# Antibody Fv variants against NusB

The target is the transcription antitermination protein NusB from Staphylococcaceae.

Target sequence: MKRHEQRKKAFQLLFQTDKNVVELKEARFYEVYQTETFVKSVVDYYIHNQEKVNDEISRYLTGYTIERISKVERNILRLAVSELQSHGAPVKVVIDEAIKLAKNYGDKDSHRFVNGVLKNFAVQNEG

Starting Fv, numbered sequentially along each chain: VH: EVQLVESGGGLVQPGGSLRLSCAASGYTIGTYNMNWVRQAPGKGLEWMGWIFEPPELWIYADSVKGRFTFSLDTSKSTAYLQMNSLRAEDTAVYYCARQSHGDELEYWGQGTLVTVSS VL: DIQMTQSPSSLSASVGDRVTITCKASQNIGIGLAWYQQKPGKAPKALIYSADFLQSGVPYRFSGSGSGTDFTLTISSLQPEDFATYYCQQSYNHSYTFGQGTKVEIK

The predicted pose of the binder on its target:
Amino acid sequence: MKRHEQRKKAFQLLFQTDKNVVELKEARFYEVYQTETFVKSVVDYYIHNQEKVNDEISRYLTGYTIERISKVERNILRLAVSELQSHGAPVKVVIDEAIKLAKNYGDKDSHRFVNGVLKNFAVQNEG
Amino acid sequence: EVQLVESGGGLVQPGGSLRLSCAASGYTIGTYNMNWVRQAPGKGLEWMGWIFEPPELWIYADSVKGRFTFSLDTSKSTAYLQMNSLRAEDTAVYYCARQSHGDELEYWGQGTLVTVSS
Amino acid sequence: DIQMTQSPSSLSASVGDRVTITCKASQNIGIGLAWYQQKPGKAPKALIYSADFLQSGVPYRFSGSGSGTDFTLTISSLQPEDFATYYCQQSYNHSYTFGQGTKVEIK
Repeated sequence: MKRHEQRKKAFQLLFQTDKNVVELKEARFYEVYQTETFVKSVVDYYIHNQEKVNDEISRYLTGYTIERISKVERNILRLAVSELQSHGAPVKVVIDEAIKLAKNYGDKDSHRFVNGVLKNFAVQNEG
Repeated sequence: EVQLVESGGGLVQPGGSLRLSCAASGYTIGTYNMNWVRQAPGKGLEWMGWIFEPPELWIYADSVKGRFTFSLDTSKSTAYLQMNSLRAEDTAVYYCARQSHGDELEYWGQGTLVTVSS
Repeated sequence: DIQMTQSPSSLSASVGDRVTITCKASQNIGIGLAWYQQKPGKAPKALIYSADFLQSGVPYRFSGSGSGTDFTLTISSLQPEDFATYYCQQSYNHSYTFGQGTKVEIK
């Protein structure tokens, strides 16, 4: 499975399991979580670090809480931040892939929003 | 302007099947979750589930899981609700409703009545 | 499932009255709550999302408040067109749940 498809599946798993409405083992595409190491590691990172990941995102949400942004946008951000923190992926690659997801699944402006939040992680990485 | 129009309701016998349509205009269908909500006569609102086609995701409420199927036809800008193995307790007005950024059901159709009776 | 309980089930009020409807969740849902108005024979209309954000085109006499488990819809000065049934709905998770409704009748 190519890496961009792995990111899509990780997003799909995070979206379904958001707020624990669908248990991970009952989620559509759970078999991909079981077989694709990248998918498993990113999803597991988020599950075990939810508070940390959401706090990191919330720092850059001017005038908003993470609960007030769309489910598509917050779960793309959670995927992106979890990949950055679990795999040390290049911020540029993570941002480009997050923009692709936002264009495919989000609102017309979602990609601008996601980019605006994630670019702050590039500044942190230089510190 | 976003508009949703349901159709396909009617009288059906127990055990029967019926397909409802939800014609959408004013936005690209599938870019937001499409929800189905029903209301039995004189009763409250019951959420039935949603479909979100581009990422191929859906959730069904337990009351309809296994009997009902959601689908979209993007070329016709129409959502469908396929209902099988209908029961008297499925008698209700059926609404489609588009989910918004705040996760509320912002846009609703007018509803279509399904009556399941012998 | 997250249970949503509304109070009261019905109320009667006069034009100009302040009306308060409450909604209680069976678990903490943060601000993931919406309010709907439904008139007889009509589809529901969204009034409020995220507990306190007024939907576009909804009159300012409507307001929402609360977080966690306890939420309130307030109509500051009841108008004749506000005669309807009101529903809360948790939007916290993907498995939405409606309250049982509150019927507002004009005296």

All structures and binding outcomes here are computed predictions, and none comes from an assay.

Variant 1. In VL, I to R at position 31 and N to Y at position 93 are predicted to impair binding. In the starting design, which remains the incumbent, VL I31 packs against target R68, while VL N93 touches target V21 and makes a backbone hydrogen bond with K71. The variant has no reliable pose, so repulsion between the arginines is only a possible explanation.

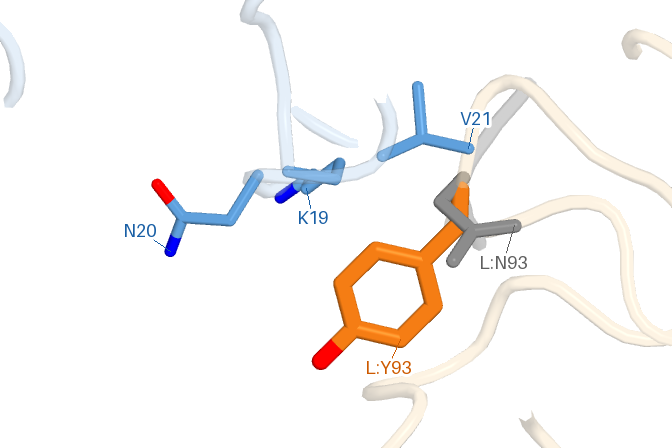
VL N93Y, overlaid on the earlier pose near target K19, N20 and V21, with the old side chain gray, the new one orange and target residues blue. These views use one predicted model apiece and draw its polar contacts as dashes; some don't hold up in repeat predictions, and the text doesn't count them.

Variant 2. With N to E at position 93 and Y to W at position 96, both in VL, computed binding goes down. Both original CDR-L3 residues hydrogen-bond to target K71. Tryptophan is bulkier than tyrosine and lacks its hydroxyl, but without a dependable pose the cause stays open.

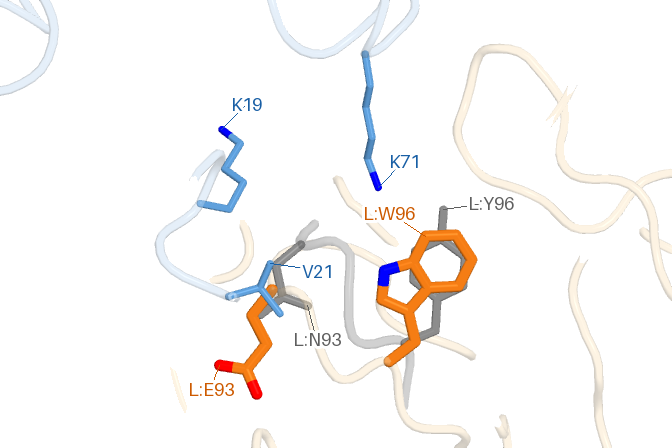
VL N93E and Y96W, overlaid on the earlier pose near target K19, V21 and K71.

Variant 3. The replacements are F to Y at position 52 and L to V at position 57 in VH, and F to Y at position 53 in VL. The Fv is predicted to bind worse. In the incumbent, VH F52 and L57 flank target F15 from CDR-H2, and VL F53 rests on target R68. Added hydroxyls and a shorter side chain may disturb this packing, although the variant cannot be placed reliably.

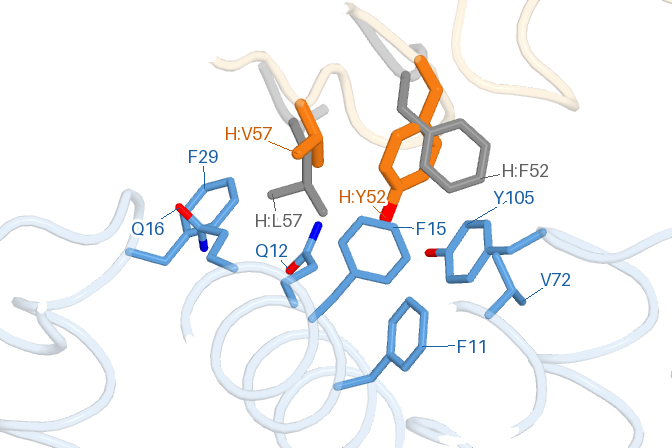
VH F52Y and L57V, overlaid on the earlier pose near target Q12, F15, Q16, V72 and Y105.

Variant 4. With P to L at VH position 55 and S to H at VL position 91, computed binding goes up sharply, and this variant becomes the incumbent. VH L55 keeps proline's backbone hydrogen bond to target Q12 and its contact with Y105, and adds packing against F11, Q12 and F15. VL position 91 only grazes the target, before and after. Leucine filling an aromatic patch is the likelier cause, though it is not tested alone. The gain comes despite a lost salt bridge between VH E56 and target R28.

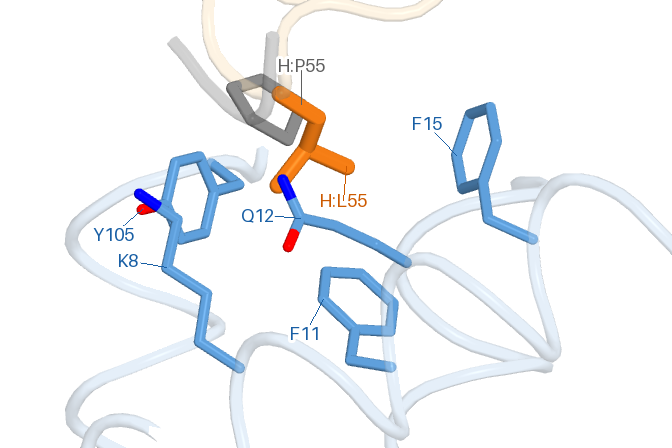
VH P55L with target F11, Q12, F15 and Y105.

Variant 5. F to P at VH position 52, with Y to K at position 49 and S to G at position 95 in VL, is predicted to be very harmful. No reliable pose emerges. The replacements remove the VH ring that covers target F15 and V72, and substitute a positive charge for the VL framework tyrosine that packs and hydrogen-bonds with target R68. Either could be costly. VL S95 has no stable contact to lose.

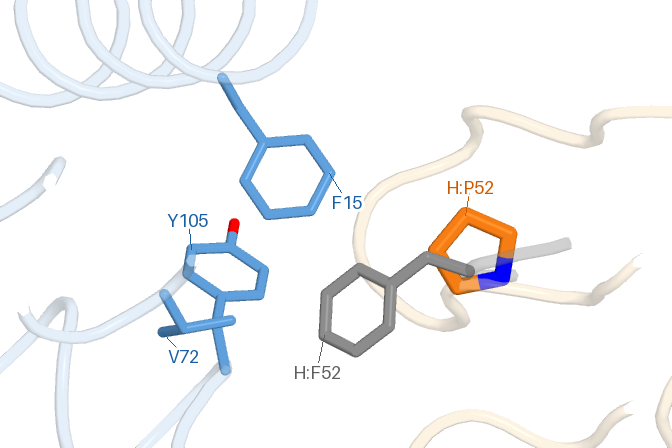
VH F52P with target F15, V72 and Y105.

Variant 6. Computed binding goes down steeply with T to I at position 31 and L to E at position 55 in VH, plus Y to L at VL position 49. The incumbent's VH T31 contacts target G106, and its VL Y49 holds target R68. A carboxylate would plausibly suit the aromatic patch around VH L55 poorly, but the pose is too uncertain to confirm this.

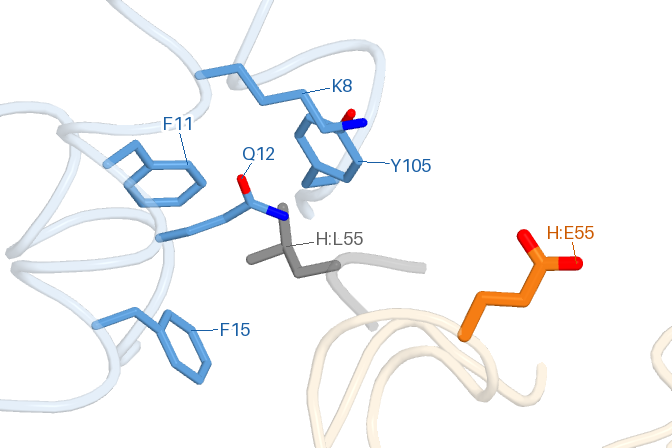
VH L55E, overlaid on the earlier pose near target F11, Q12, F15 and Y105.

Variant 7. In VH, F to I at position 52 and L to M at position 55 are predicted to impair binding. VH I52 gives up the packing on target F15 and V72. VH M55 retains most of leucine's contacts, losing only the packing on target Q12. The contacts suggest that position 52 needs the ring's reach as well as hydrophobicity.

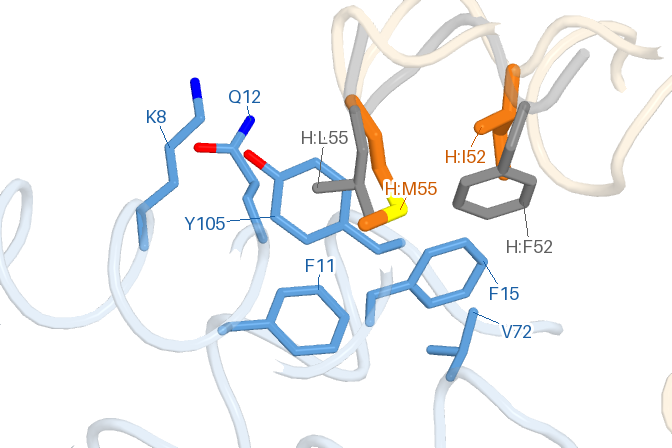
VH F52I and L55M with target F11, Q12, F15, V72 and Y105.

Variant 8. N to A at VH position 33, with D to N at position 52 and N to S at position 93 in VL, is predicted to improve binding, and all three are carried forward. VL S93 exchanges packing on target V21 for a hydrogen bond to E23, and neighboring VL H94 gains a backbone bond to E23. The other replaced positions have little or no contact. A small hydroxyl side chain may let CDR-L3 settle against this glutamate, though its share is not isolated.

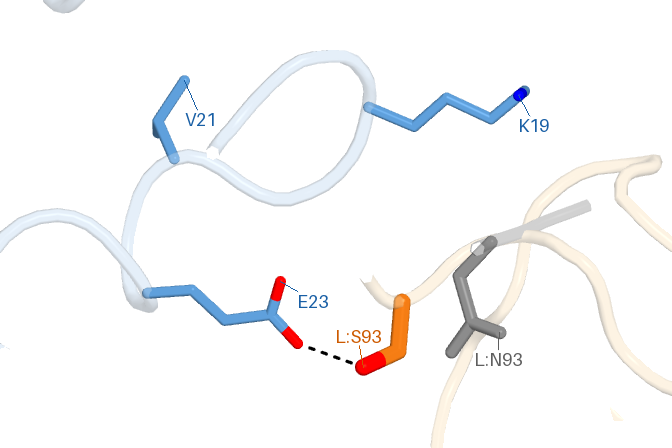
VL N93S with target K19, V21 and E23.

Variant 9. With T to L at VH position 31 and Y to L at VL position 96, the Fv is predicted to bind better and becomes the incumbent. VH L31 lies against the target loop at G106 and D107, which threonine scarcely reaches. VL position 96 loses a marginal contact with target K71. In CDR-H3, VH G102 gains a backbone hydrogen bond to target K19, and VH D103 forms a salt bridge with target K71. Either replacement could contribute.

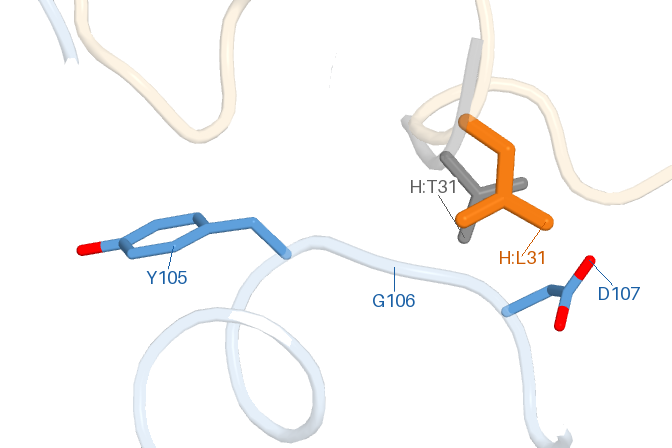
VH T31L with target Y105, G106 and D107.

Variant 10. L to N at VH position 55 and H to Y at VL position 94 are predicted to be strongly harmful, and leave no trustworthy pose. Asparagine, like glutamate earlier, brings a polar group to the aromatic patch. Tyrosine displaces a histidine that packs and hydrogen-bonds with target E23 and E26, so two separate anchors may be weakened.

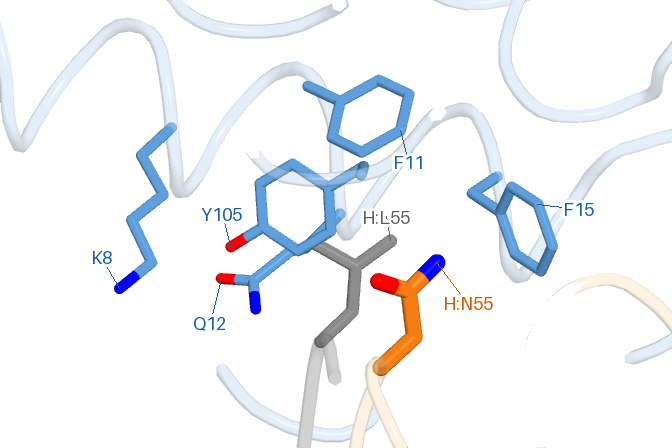
VH L55N, overlapping the site formed by target F11, Q12, F15 and Y105.

Variant 11. In VH, W to Q at position 58 and H to T at position 101 make computed binding go down sharply. VH Q58 loses tryptophan's packing on target R28, possibly a cation–aromatic interaction. VH T101 preserves the contacts with target I69, S70 and R74, but nearby VH G102 and E104 lose their bonds to target K19 and R68. The damage could start in either loop.

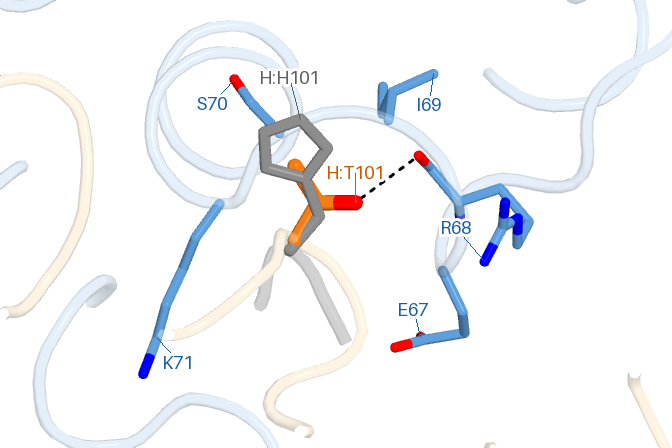
VH H101T with target R68, I69, S70 and K71.

Variant 12. The Fv with P to F at VH position 54 and Y to L at VL position 92 is predicted to bind much worse. VH F54 packs against target Y105, which proline only brushes, while VL L92 keeps target K19 but loses N20. The Fv shifts, taking VH L31 off target G106 and D107. The added aromatic contact apparently does not offset these losses.

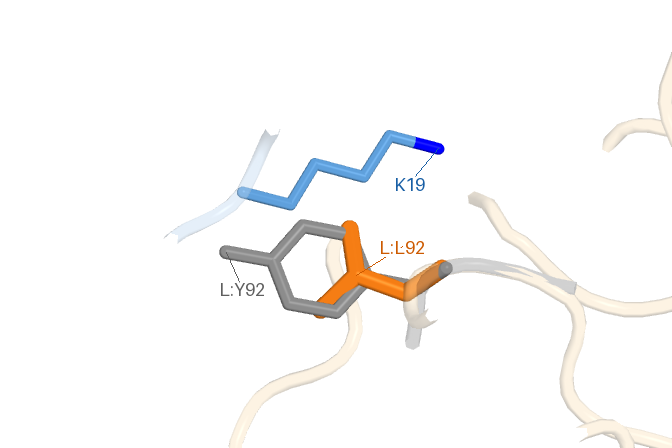
VL L92 beside target K19, with the earlier binder's Y92 overlaid on the new pose.

Variant 13. G to K at VH position 102 and H to N at VL position 94 are predicted to impair binding severely. VH K102 loses glycine's backbone bond to target K19. VL N94 leaves target E23 and E26 for Q16, V21 and K71 as the Fv moves, and VH L31 and F52 also lose packing. A long, positive side chain may fit poorly among the target's lysines and arginines.

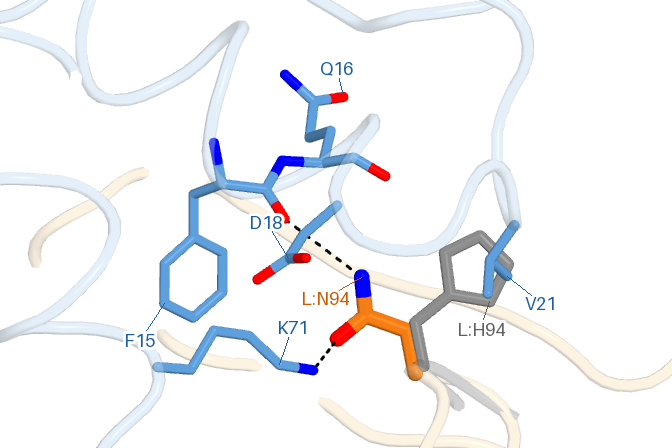
VL H94N near target Q16, V21 and K71, with the earlier binder overlaid on the new pose.

Variant 14. With L to V at position 31 and L to M at position 57, both in VH, computed binding goes down greatly. The shorter VH V31 keeps target D107 but loses G106. VH M57 keeps target F15 and Q16 but loses Q12 and F29. CDR-H3 also sheds contacts, suggesting that leucine's shape at one or both sites helps seat the wider interface.

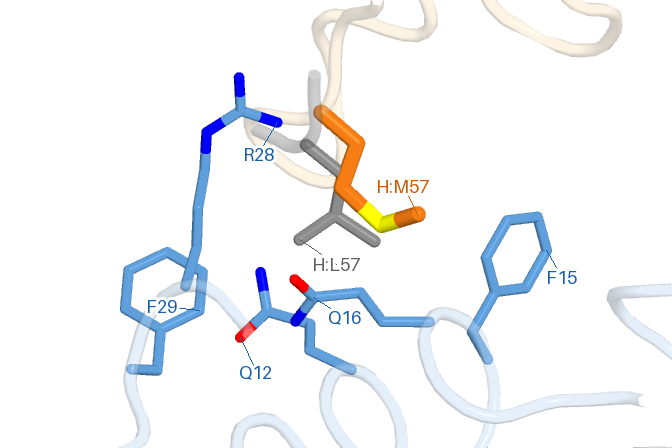
VH L57M with target Q12, F15, Q16 and F29.

Variant 15. G to K at VH position 102, with F to L at position 53 and S to R at position 95 in VL, is predicted to be very harmful. VH K102 bonds to the backbone of target R68 in place of glycine's link to K19, and the new VL residues make only glancing contacts. The Fv moves again, and VH L55 leaves target F15. Both K102 variants shift, which implicates the lysine without isolating it.

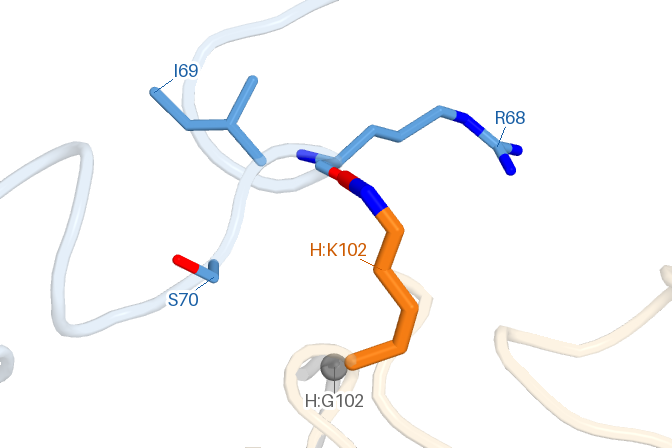
VH G102K near target R68, I69 and S70, with the earlier binder overlaid on the new pose.

Variant 16. L to F at VH position 57 and Y to F at VL position 92 give an Fv predicted to bind worse. Like methionine, VH F57 misses target Q12 and F29. VL F92, lacking the hydroxyl, trades target K19 and N20 for V21, and VL S93 loses its bond to target E23. A restored salt bridge between VH E56 and target R28 apparently does not compensate.

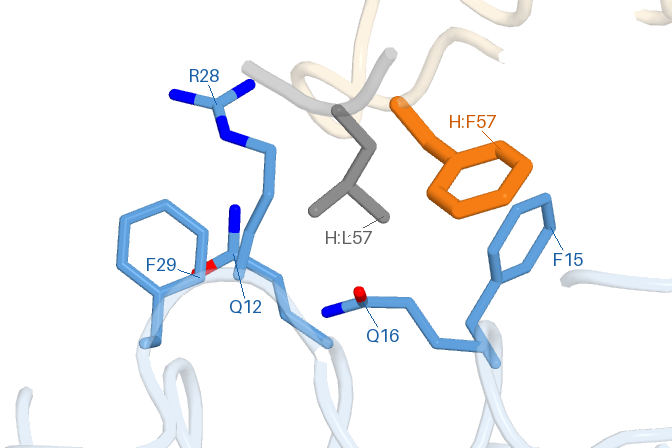
VH L57F with target Q12, F15, Q16, R28 and F29.

Variant 17. With W to M at VH position 50 and S to K at VL position 50, computed binding goes down substantially. Neither position has a firm target contact before or after, so direct contacts do not explain the result. The Fv shifts, and VH L31, L57 and H101 each lose some packing. Tryptophan may support the neighboring loops, or lysine may be repelled by target R68.

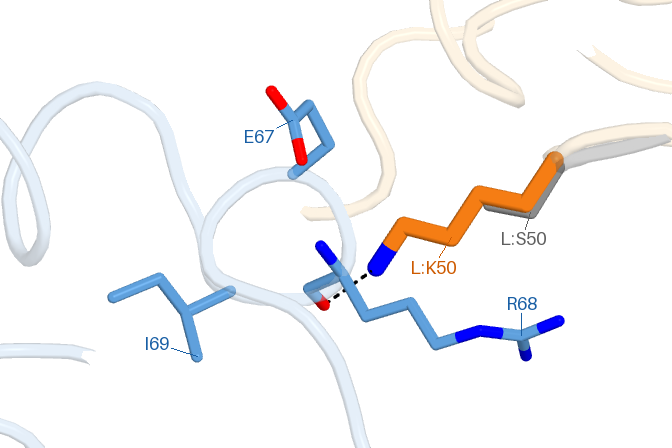
VL S50K near target E67, R68 and I69, with the earlier binder overlaid on the new pose.

The best design is variant 9, which has a confidently modelled interface and is predicted to bind far better than the start. It carries T31L, N33A and P55L in VH, and D52N, S91H, N93S and Y96L in VL.

Final sequence: VH: EVQLVESGGGLVQPGGSLRLSCAASGYTIGLYAMNWVRQAPGKGLEWMGWIFEPLELWIYADSVKGRFTFSLDTSKSTAYLQMNSLRAEDTAVYYCARQSHGDELEYWGQGTLVTVSS VL: DIQMTQSPSSLSASVGDRVTITCKASQNIGIGLAWYQQKPGKAPKALIYSANFLQSGVPYRFSGSGSGTDFTLTISSLQPEDFATYYCQQHYSHSLTFGQGTKVEIK

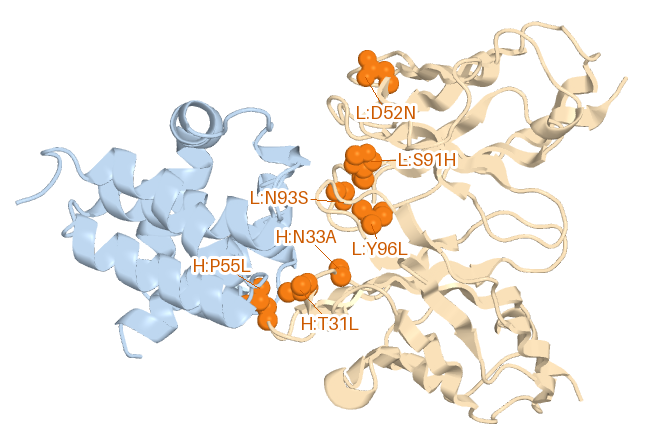
The final complex, with the target pale blue, the binder pale orange and side chains that differ from the start as orange spheres.

Because every variant combines replacements, preferences at single positions are inferences. The predictions favor hydrophobic CDR-H2 residues around target F15: phenylalanine at VH 52 reaching V72, leucine at VH 55 against F11 and Y105, and leucine at VH 57 spanning Q12 to F29. They also favor tryptophan at VH 58 on target R28 and leucine at VH 31 on target G106 and D107.

On the polar surface, the favored CDR-H3 keeps VH H101 and G102, with acidic VH D103 and E104 facing target K19, R68, K71 and R74. VL Y49 covers target R68, VL Y92 covers K19 and N20, and VL S93 and H94 supply hydrogen bonds to the acidic patch at E23 and E26. The predictions argue against polar side chains at VH 55, loss of the ring at VH 52, substitutes for leucine at VH 57, and added positive charge near target R68.